# Designing a minibinder against a peptidase S24/S26 domain

The target was a peptidase S24/S26A/S26B/S26C domain-containing protein from Chloroflexota, possibly a single domain of it.

Target sequence: MKRQPLEIFSDPEETLDVGHEMEHDNTYALIVEGRSMIEDHICDGDYVVIKPQDTCNNGDIVVAVRLQEGMSGSATLKRFFQEKDHDRVRLQPANSELEPIIIPKSEWDEEWKVQGKVVAIFRQCHAA

Starting 63-residue minibinder: SPSPDVRLVFKAPLTRDPETGRWSATVVGVPDPDVSPEERARRRRDVEEIARQYVDELNRQAQ

Modelled complex:
Amino acid sequence: MKRQPLEIFSDPEETLDVGHEMEHDNTYALIVEGRSMIEDHICDGDYVVIKPQDTCNNGDIVVAVRLQEGMSGSATLKRFFQEKDHDRVRLQPANSELEPIIIPKSEWDEEWKVQGKVVAIFRQCHAA
Amino acid sequence: SPSPDVRLVFKAPLTRDPETGRWSATVVGVPDPDVSPEERARRRRDVEEIARQYVDELNRQAQ
């Protein structure tokens, strides 16, 4: 059994009382722009399915955002690593030409958020 | 601002019918002024198909 009851969809203007009659999974899709994850075979134009959650394990591919910039313009797709020996979070691209984002733990706790975890990857075959 | 790695273009919330246990999905568009109407329509069709495949898998696992 891999599925849990749905997390309630968090729209500030919507009621959160739906769970007693229907379960919701607030999974959503993003389109990938760029080449930051190509070595994990996630390419420009791919779609990724995201399970909303604010926790993750080392090595998970996550969507992370800076709280000041919001999700719509600043989301980054990276592998997440909490490195306790350096008191930091490392957001690691799967692209050897790119540098990781290194975030001190205090900055991570105050200015960043995991929006969700990649649970599926889809690629459509188009003529262009 | 810097180039994002991902862009939210559609949400596909999942709903499970508690009586049948079956999953379904609804695709909800998110405005993006940087894409043409034709590209937006194509992305919507892609996301609808992806949501269908994902829902079919969830329902298959429930069998």

The site comprised the target strand around I31, neighbouring strands bearing Y47, K78 and F122, and nearby loops. Nothing was tested at the bench: all structures and binding effects were computed. Each variant was built on the best design so far and compared with it. Edited positions always belong to the binder.

## Variant 1

P to L at position 18 changed a loop residue that rested on target M22. The edit was expected to make little difference and was dropped. Leucine touched target E21, M22 and E23 and hydrogen-bonded to E21 through the backbone, but these additions brought no clear advantage.

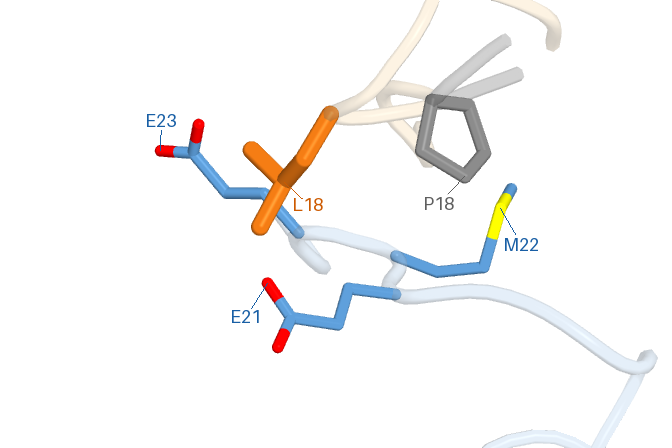
P to L at position 18 beside target E21, M22 and E23, with the old side chain gray, the new one orange and target residues blue. Here and below, any dashes link polar atoms that lie close in one sampled model; only those that persist from model to model count as bonds in the text.

## Variant 2

R to H at position 16, in the second strand, replaced an arginine that grazed target M22 and E23. Binding was predicted to stay much the same, so arginine remained. Histidine only brushed target D25, suggesting a peripheral position.

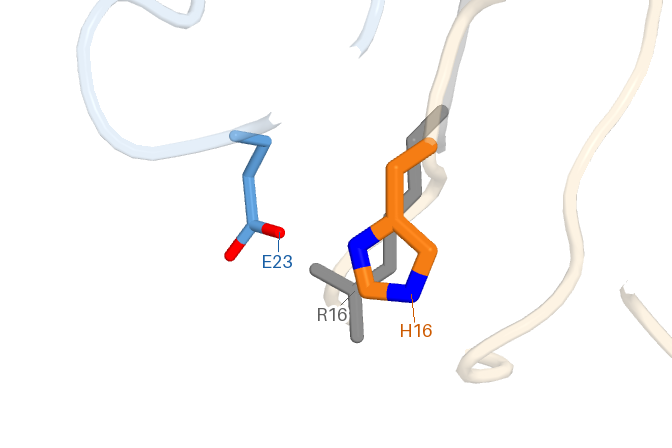
R to H at position 16, near target E23.

## Variant 3

This variant combined A to I at position 12, L to F at position 14 and R to F at position 16. Loop residue A12 had skimmed target T27 and Y28, and R16 had grazed M22 and E23. L14 had touched target D25 and T27, with a backbone bond to D25.

The combination was expected to help and became the best design so far. I12 lay against target Y28 and A29 and made a backbone bond to T27, while binder V9 gained one to A29. F14 touched target H24 and T27, and F16 had no lasting contact. Longer strand pairing may explain the gain, though no edit was isolated.

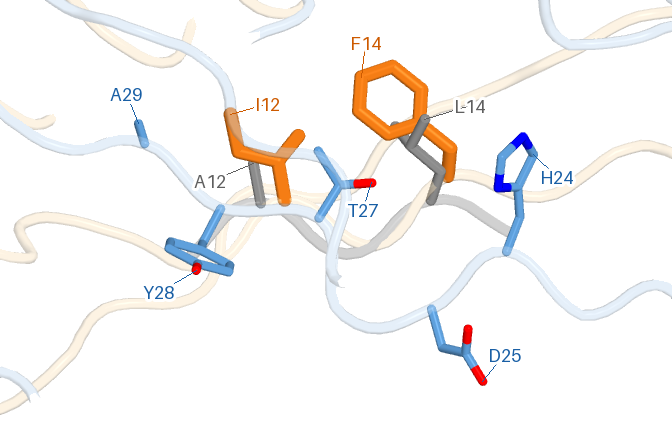
A to I at position 12 and L to F at position 14, with target H24, D25, T27, Y28 and A29.

## Variant 4

P to A at position 4 altered a loop residue lying on target G73. The predicted effect was negligible, and proline stayed. Alanine merely skimmed target E33 and A75, so the G73 contact seemed dispensable.

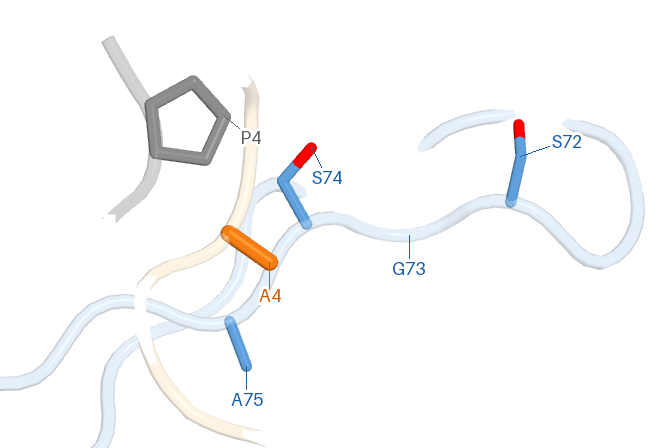
P to A at position 4, beside target S72 through A75.

## Variant 5

The edits were V to A at position 6, V to S at position 9 and V to I at position 47. In the first strand, V6 had nestled against target L30, V32, A75 and L77, and V9 against A29, L30, I31 and Y47. Helix residue V47 had touched target A29 and Y47.

Together they were expected to hurt and were discarded. Binder A6 kept side-chain packing only with target L30, S9 lost its backbone bond to A29 and most contact, and I47 still met Y47. Lost hydrophobic packing along the strand was a plausible cause.

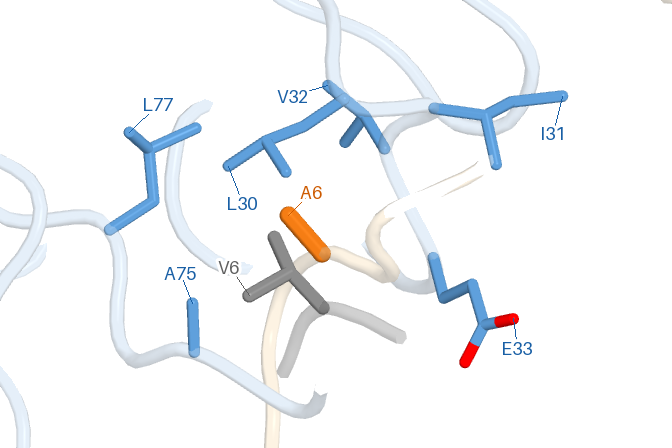
V to A at position 6, with target L30, V32, A75 and L77.

## Variant 6

F to L at position 14 came with T to R at position 15. F14 had touched target H24 and T27, while T15 had no stable partner. This pair was expected to help, making it the best design so far. L14 recovered the backbone bond to target D25 and still touched T27, whereas R15 just grazed M22. Leucine may have fitted better, but the edits' contributions could not be separated.

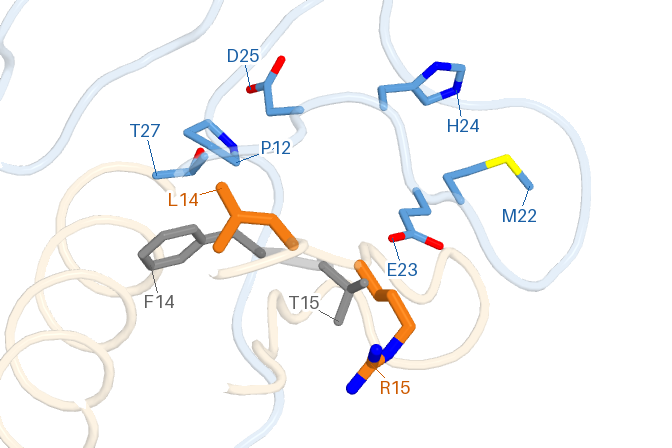
F to L at position 14 and T to R at position 15, near target M22, H24, D25 and T27.

## Variant 7

D to L at position 5 replaced a loop aspartate that hydrogen-bonded to target S36, T76 and the L77 backbone, and formed a salt bridge with K78. The edit was expected to hurt badly and was rejected. Only a backbone bond to target E33 survived. Leucine's uncharged hydrocarbon side chain cannot accept hydrogen bonds, which likely explained the loss.

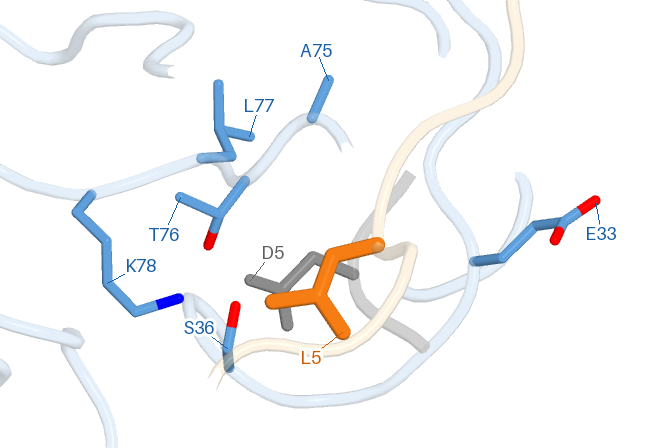
D to L at position 5, with target S36, T76, L77 and K78.

## Variant 8

This variant made R to Y at position 7, F to H at position 10 and L to M at position 58. R7 had a salt bridge with target E33 and a backbone bond to I31. F10 had a backbone bond to target A29, and helix residue L58 had no steady contact.

The set was expected neither to help nor to hurt, and was not kept. The backbone bonds persisted, M58 remained unengaged, and Y7 hydrogen-bonded to target E33, perhaps standing in for the salt bridge.

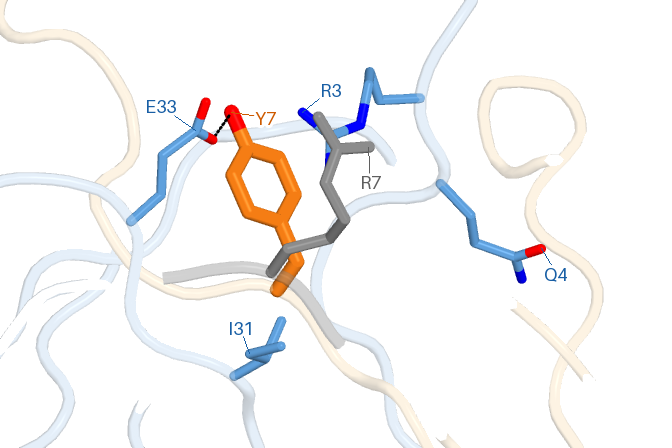
R to Y at position 7, beside target I31 and E33.

## Variant 9

F to G at position 10 removed the side chain of a first-strand residue that engaged target A29 through its backbone. Expected to help greatly, this edit gave the new best design so far. Glycine kept that bond, and binder Y54 gained contact with target V49. The contacts did not explain so large a gain, since that Y54 contact also appeared in variants 7 and 8. Removing the ring may have eased crowding.

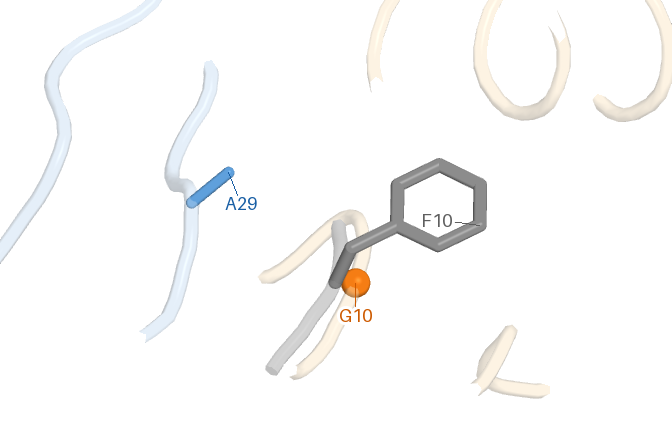
F to G at position 10, next to target A29.

## Variant 10

D to A at position 5 shortened the side chain that bonded to target S36, T76, L77 and K78. It was expected to hurt, so aspartate stayed. Alanine retained just the backbone bond to target E33. Since even a small replacement cost something, the missing carboxylate probably mattered.

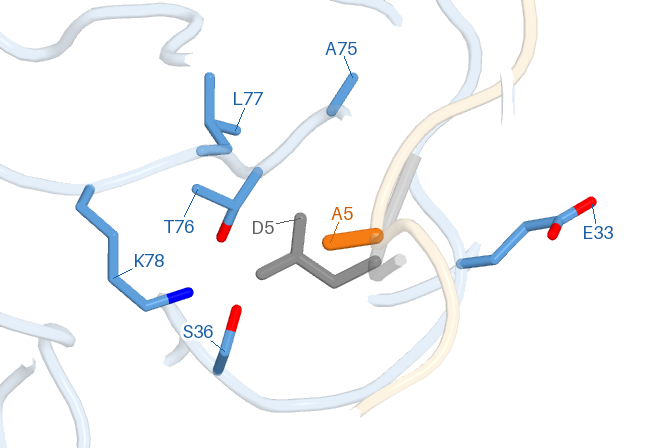
D to A at position 5, with target S36, T76, L77 and K78.

## Variant 11

L to Y at position 14 changed the residue resting on target T27. The edit was expected to hurt severely and was discarded. Tyrosine touched target H24 and T27, but the binder shifted: its V9, I12 and Q53 lost packing against target A29, T27 and F122, respectively. Phenylalanine had made similar local contacts in an improved design, so the hydroxyl or the changed surroundings may have contributed.

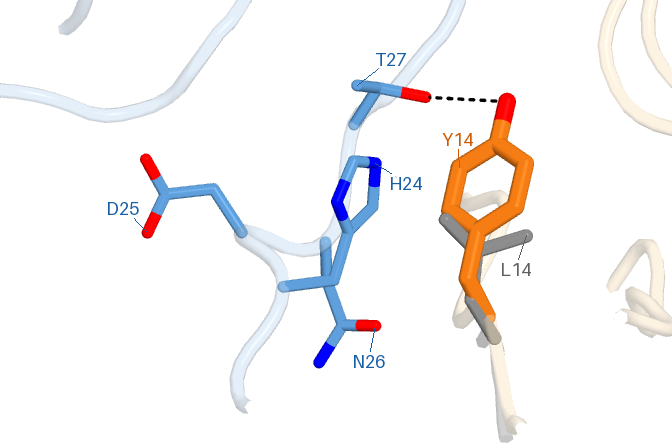
L to Y at position 14 near target H24 through T27, with the old binder laid onto the new pose.

## Variant 12

L to M at position 8 altered a first-strand residue lying on target Y28 and L30. No real change in binding was predicted, and leucine was retained. Methionine, similarly sized and hydrophobic, covered the same residues.

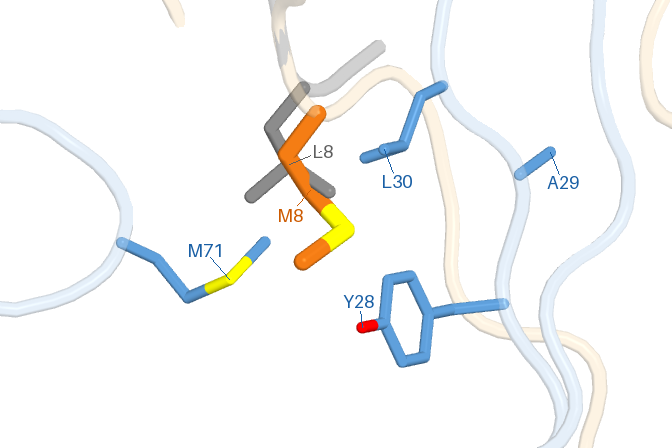
L to M at position 8, with target Y28, A29, L30 and M71.

## Variant 13

W to Y at position 23, in the third strand, replaced a ring touching target M22. Its expected effect was roughly neutral, and tryptophan stayed. Tyrosine found no steady partner, suggesting that the M22 contact contributed little.

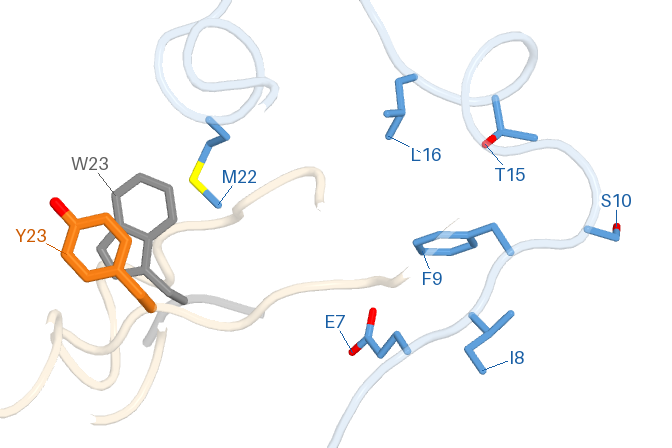
W to Y at position 23, near target E7, I8 and M22.

## Variant 14

L to E at position 8 accompanied A to E at position 51. L8 had covered target Y28 and L30, while helix residue A51 had brushed target L6. The pair was expected to hurt greatly and was dropped. E8 still met Y28 and L30, and E51 had no stable contact. Placing a charge on that hydrophobic surface was probably costly, although E51 may have shared the blame.

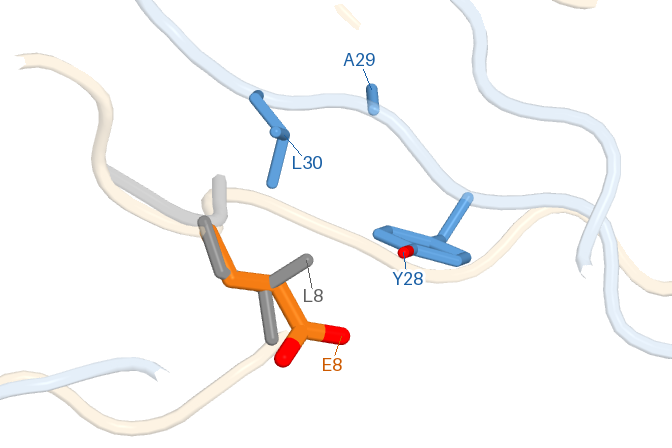
L to E at position 8, against target Y28, A29 and L30.

## Variant 15

L to A at position 14 trimmed the side chain touching target T27. This was expected to hurt, so leucine remained. Alanine made a backbone bond to target D25, but both it and binder I12 lost packing against T27. It was probably too small to support this end of the interface.

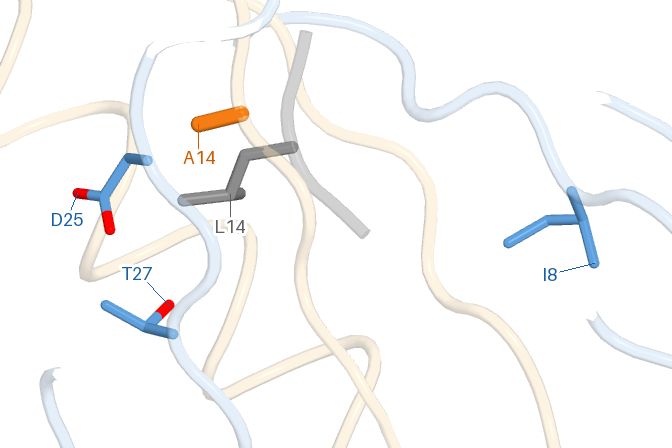
L to A at position 14, with target I8, D25 and T27.

## Variant 16

The edits were R to T at position 7, R to N at position 43 and V to L at position 47. R7 had formed the salt bridge with target E33, while helix residues R43 and V47 had touched target I31 and A29, respectively.

The combination was expected to hurt and was set aside. T7 still hydrogen-bonded to target E33, but N43 only grazed Y47 and L47 only grazed A29. Looser packing and the lost salt bridge could each have contributed.

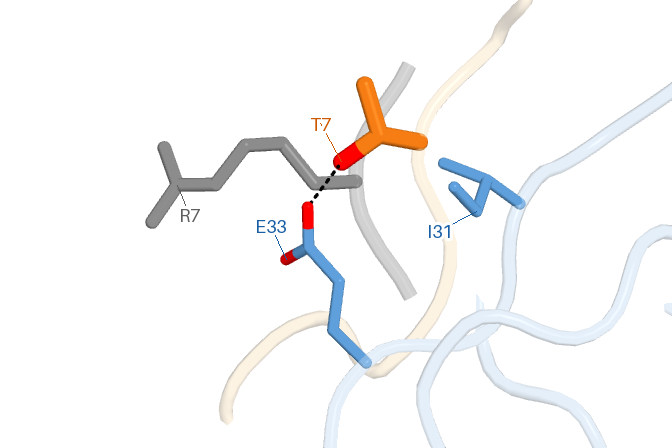
R to T at position 7, beside target I31 and E33.

## Variant 17

This variant joined D to R at position 5, W to Y at position 23 and R to Y at position 43. D5 had bonded to target S36, T76, L77 and K78, W23 had touched M22, and R43 had touched I31.

The trio was expected to hurt badly and was rejected. R5 abandoned aspartate's side-chain partners for a salt bridge with target E33. Binder Y23 had no steady contact, and Y43 lay on target I31 and Y47. Given variants 7, 10 and 13, losing aspartate was the likeliest cause, though position 43 was never edited alone.

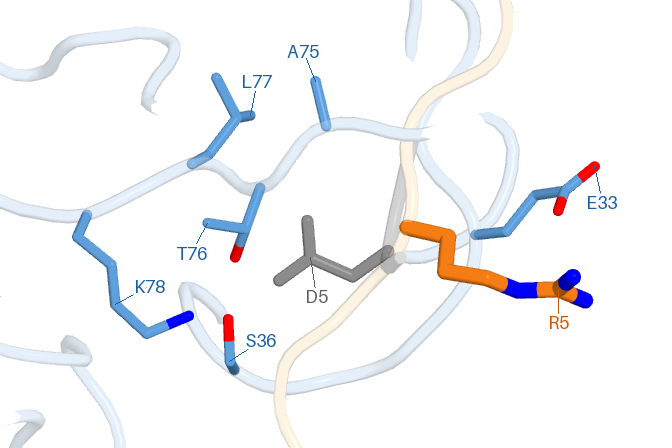
D to R at position 5, with target E33, S36, T76 and K78.

## What the target wants

The best design overall was variant 9, predicted to bind far better than the start, with a confidently modelled interface. It carried F to G at position 10, A to I at position 12, T to R at position 15 and R to F at position 16.

Final sequence: SPSPDVRLVGKIPLRFDPETGRWSATVVGVPDPDVSPEERARRRRDVEEIARQYVDELNRQAQ

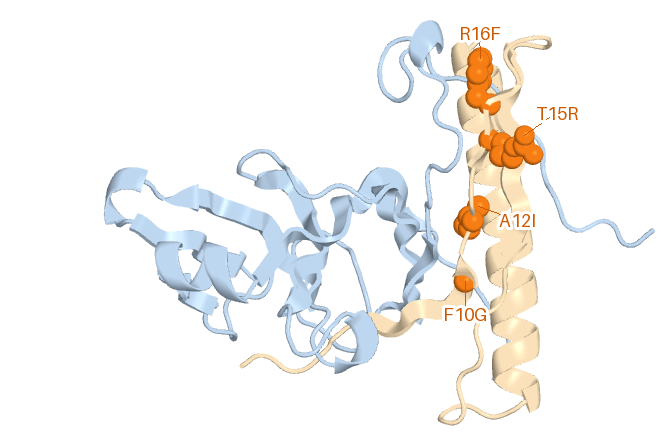
The final complex, with the target pale blue, the binder pale orange and side chains that differ from the start as orange spheres.

The predictions favored a binder strand paired with target T27, A29 and I31, anchored by aspartate at position 5 among target S36, T76 and K78. They favored glycine over phenylalanine at position 10, and leucine over alanine or tyrosine at position 14. Position 8 accepted leucine or methionine against target Y28 and L30.

Combined edits also pointed to valines at positions 6 and 9 for hydrophobic packing, isoleucine at position 12, and a long hydrogen-bond donor at position 7 facing target E33. In the helix, binder D46 bonded to target Y47 and H126, while I50 and Y54 covered hydrophobic surface, though none was varied. Positions 4, 16, 18 and 23 tolerated the substitutions tried.

The predictions argued most clearly against replacing D5 or putting tyrosine at position 14, and more tentatively against shrinking the strand valines or placing a charge at position 8.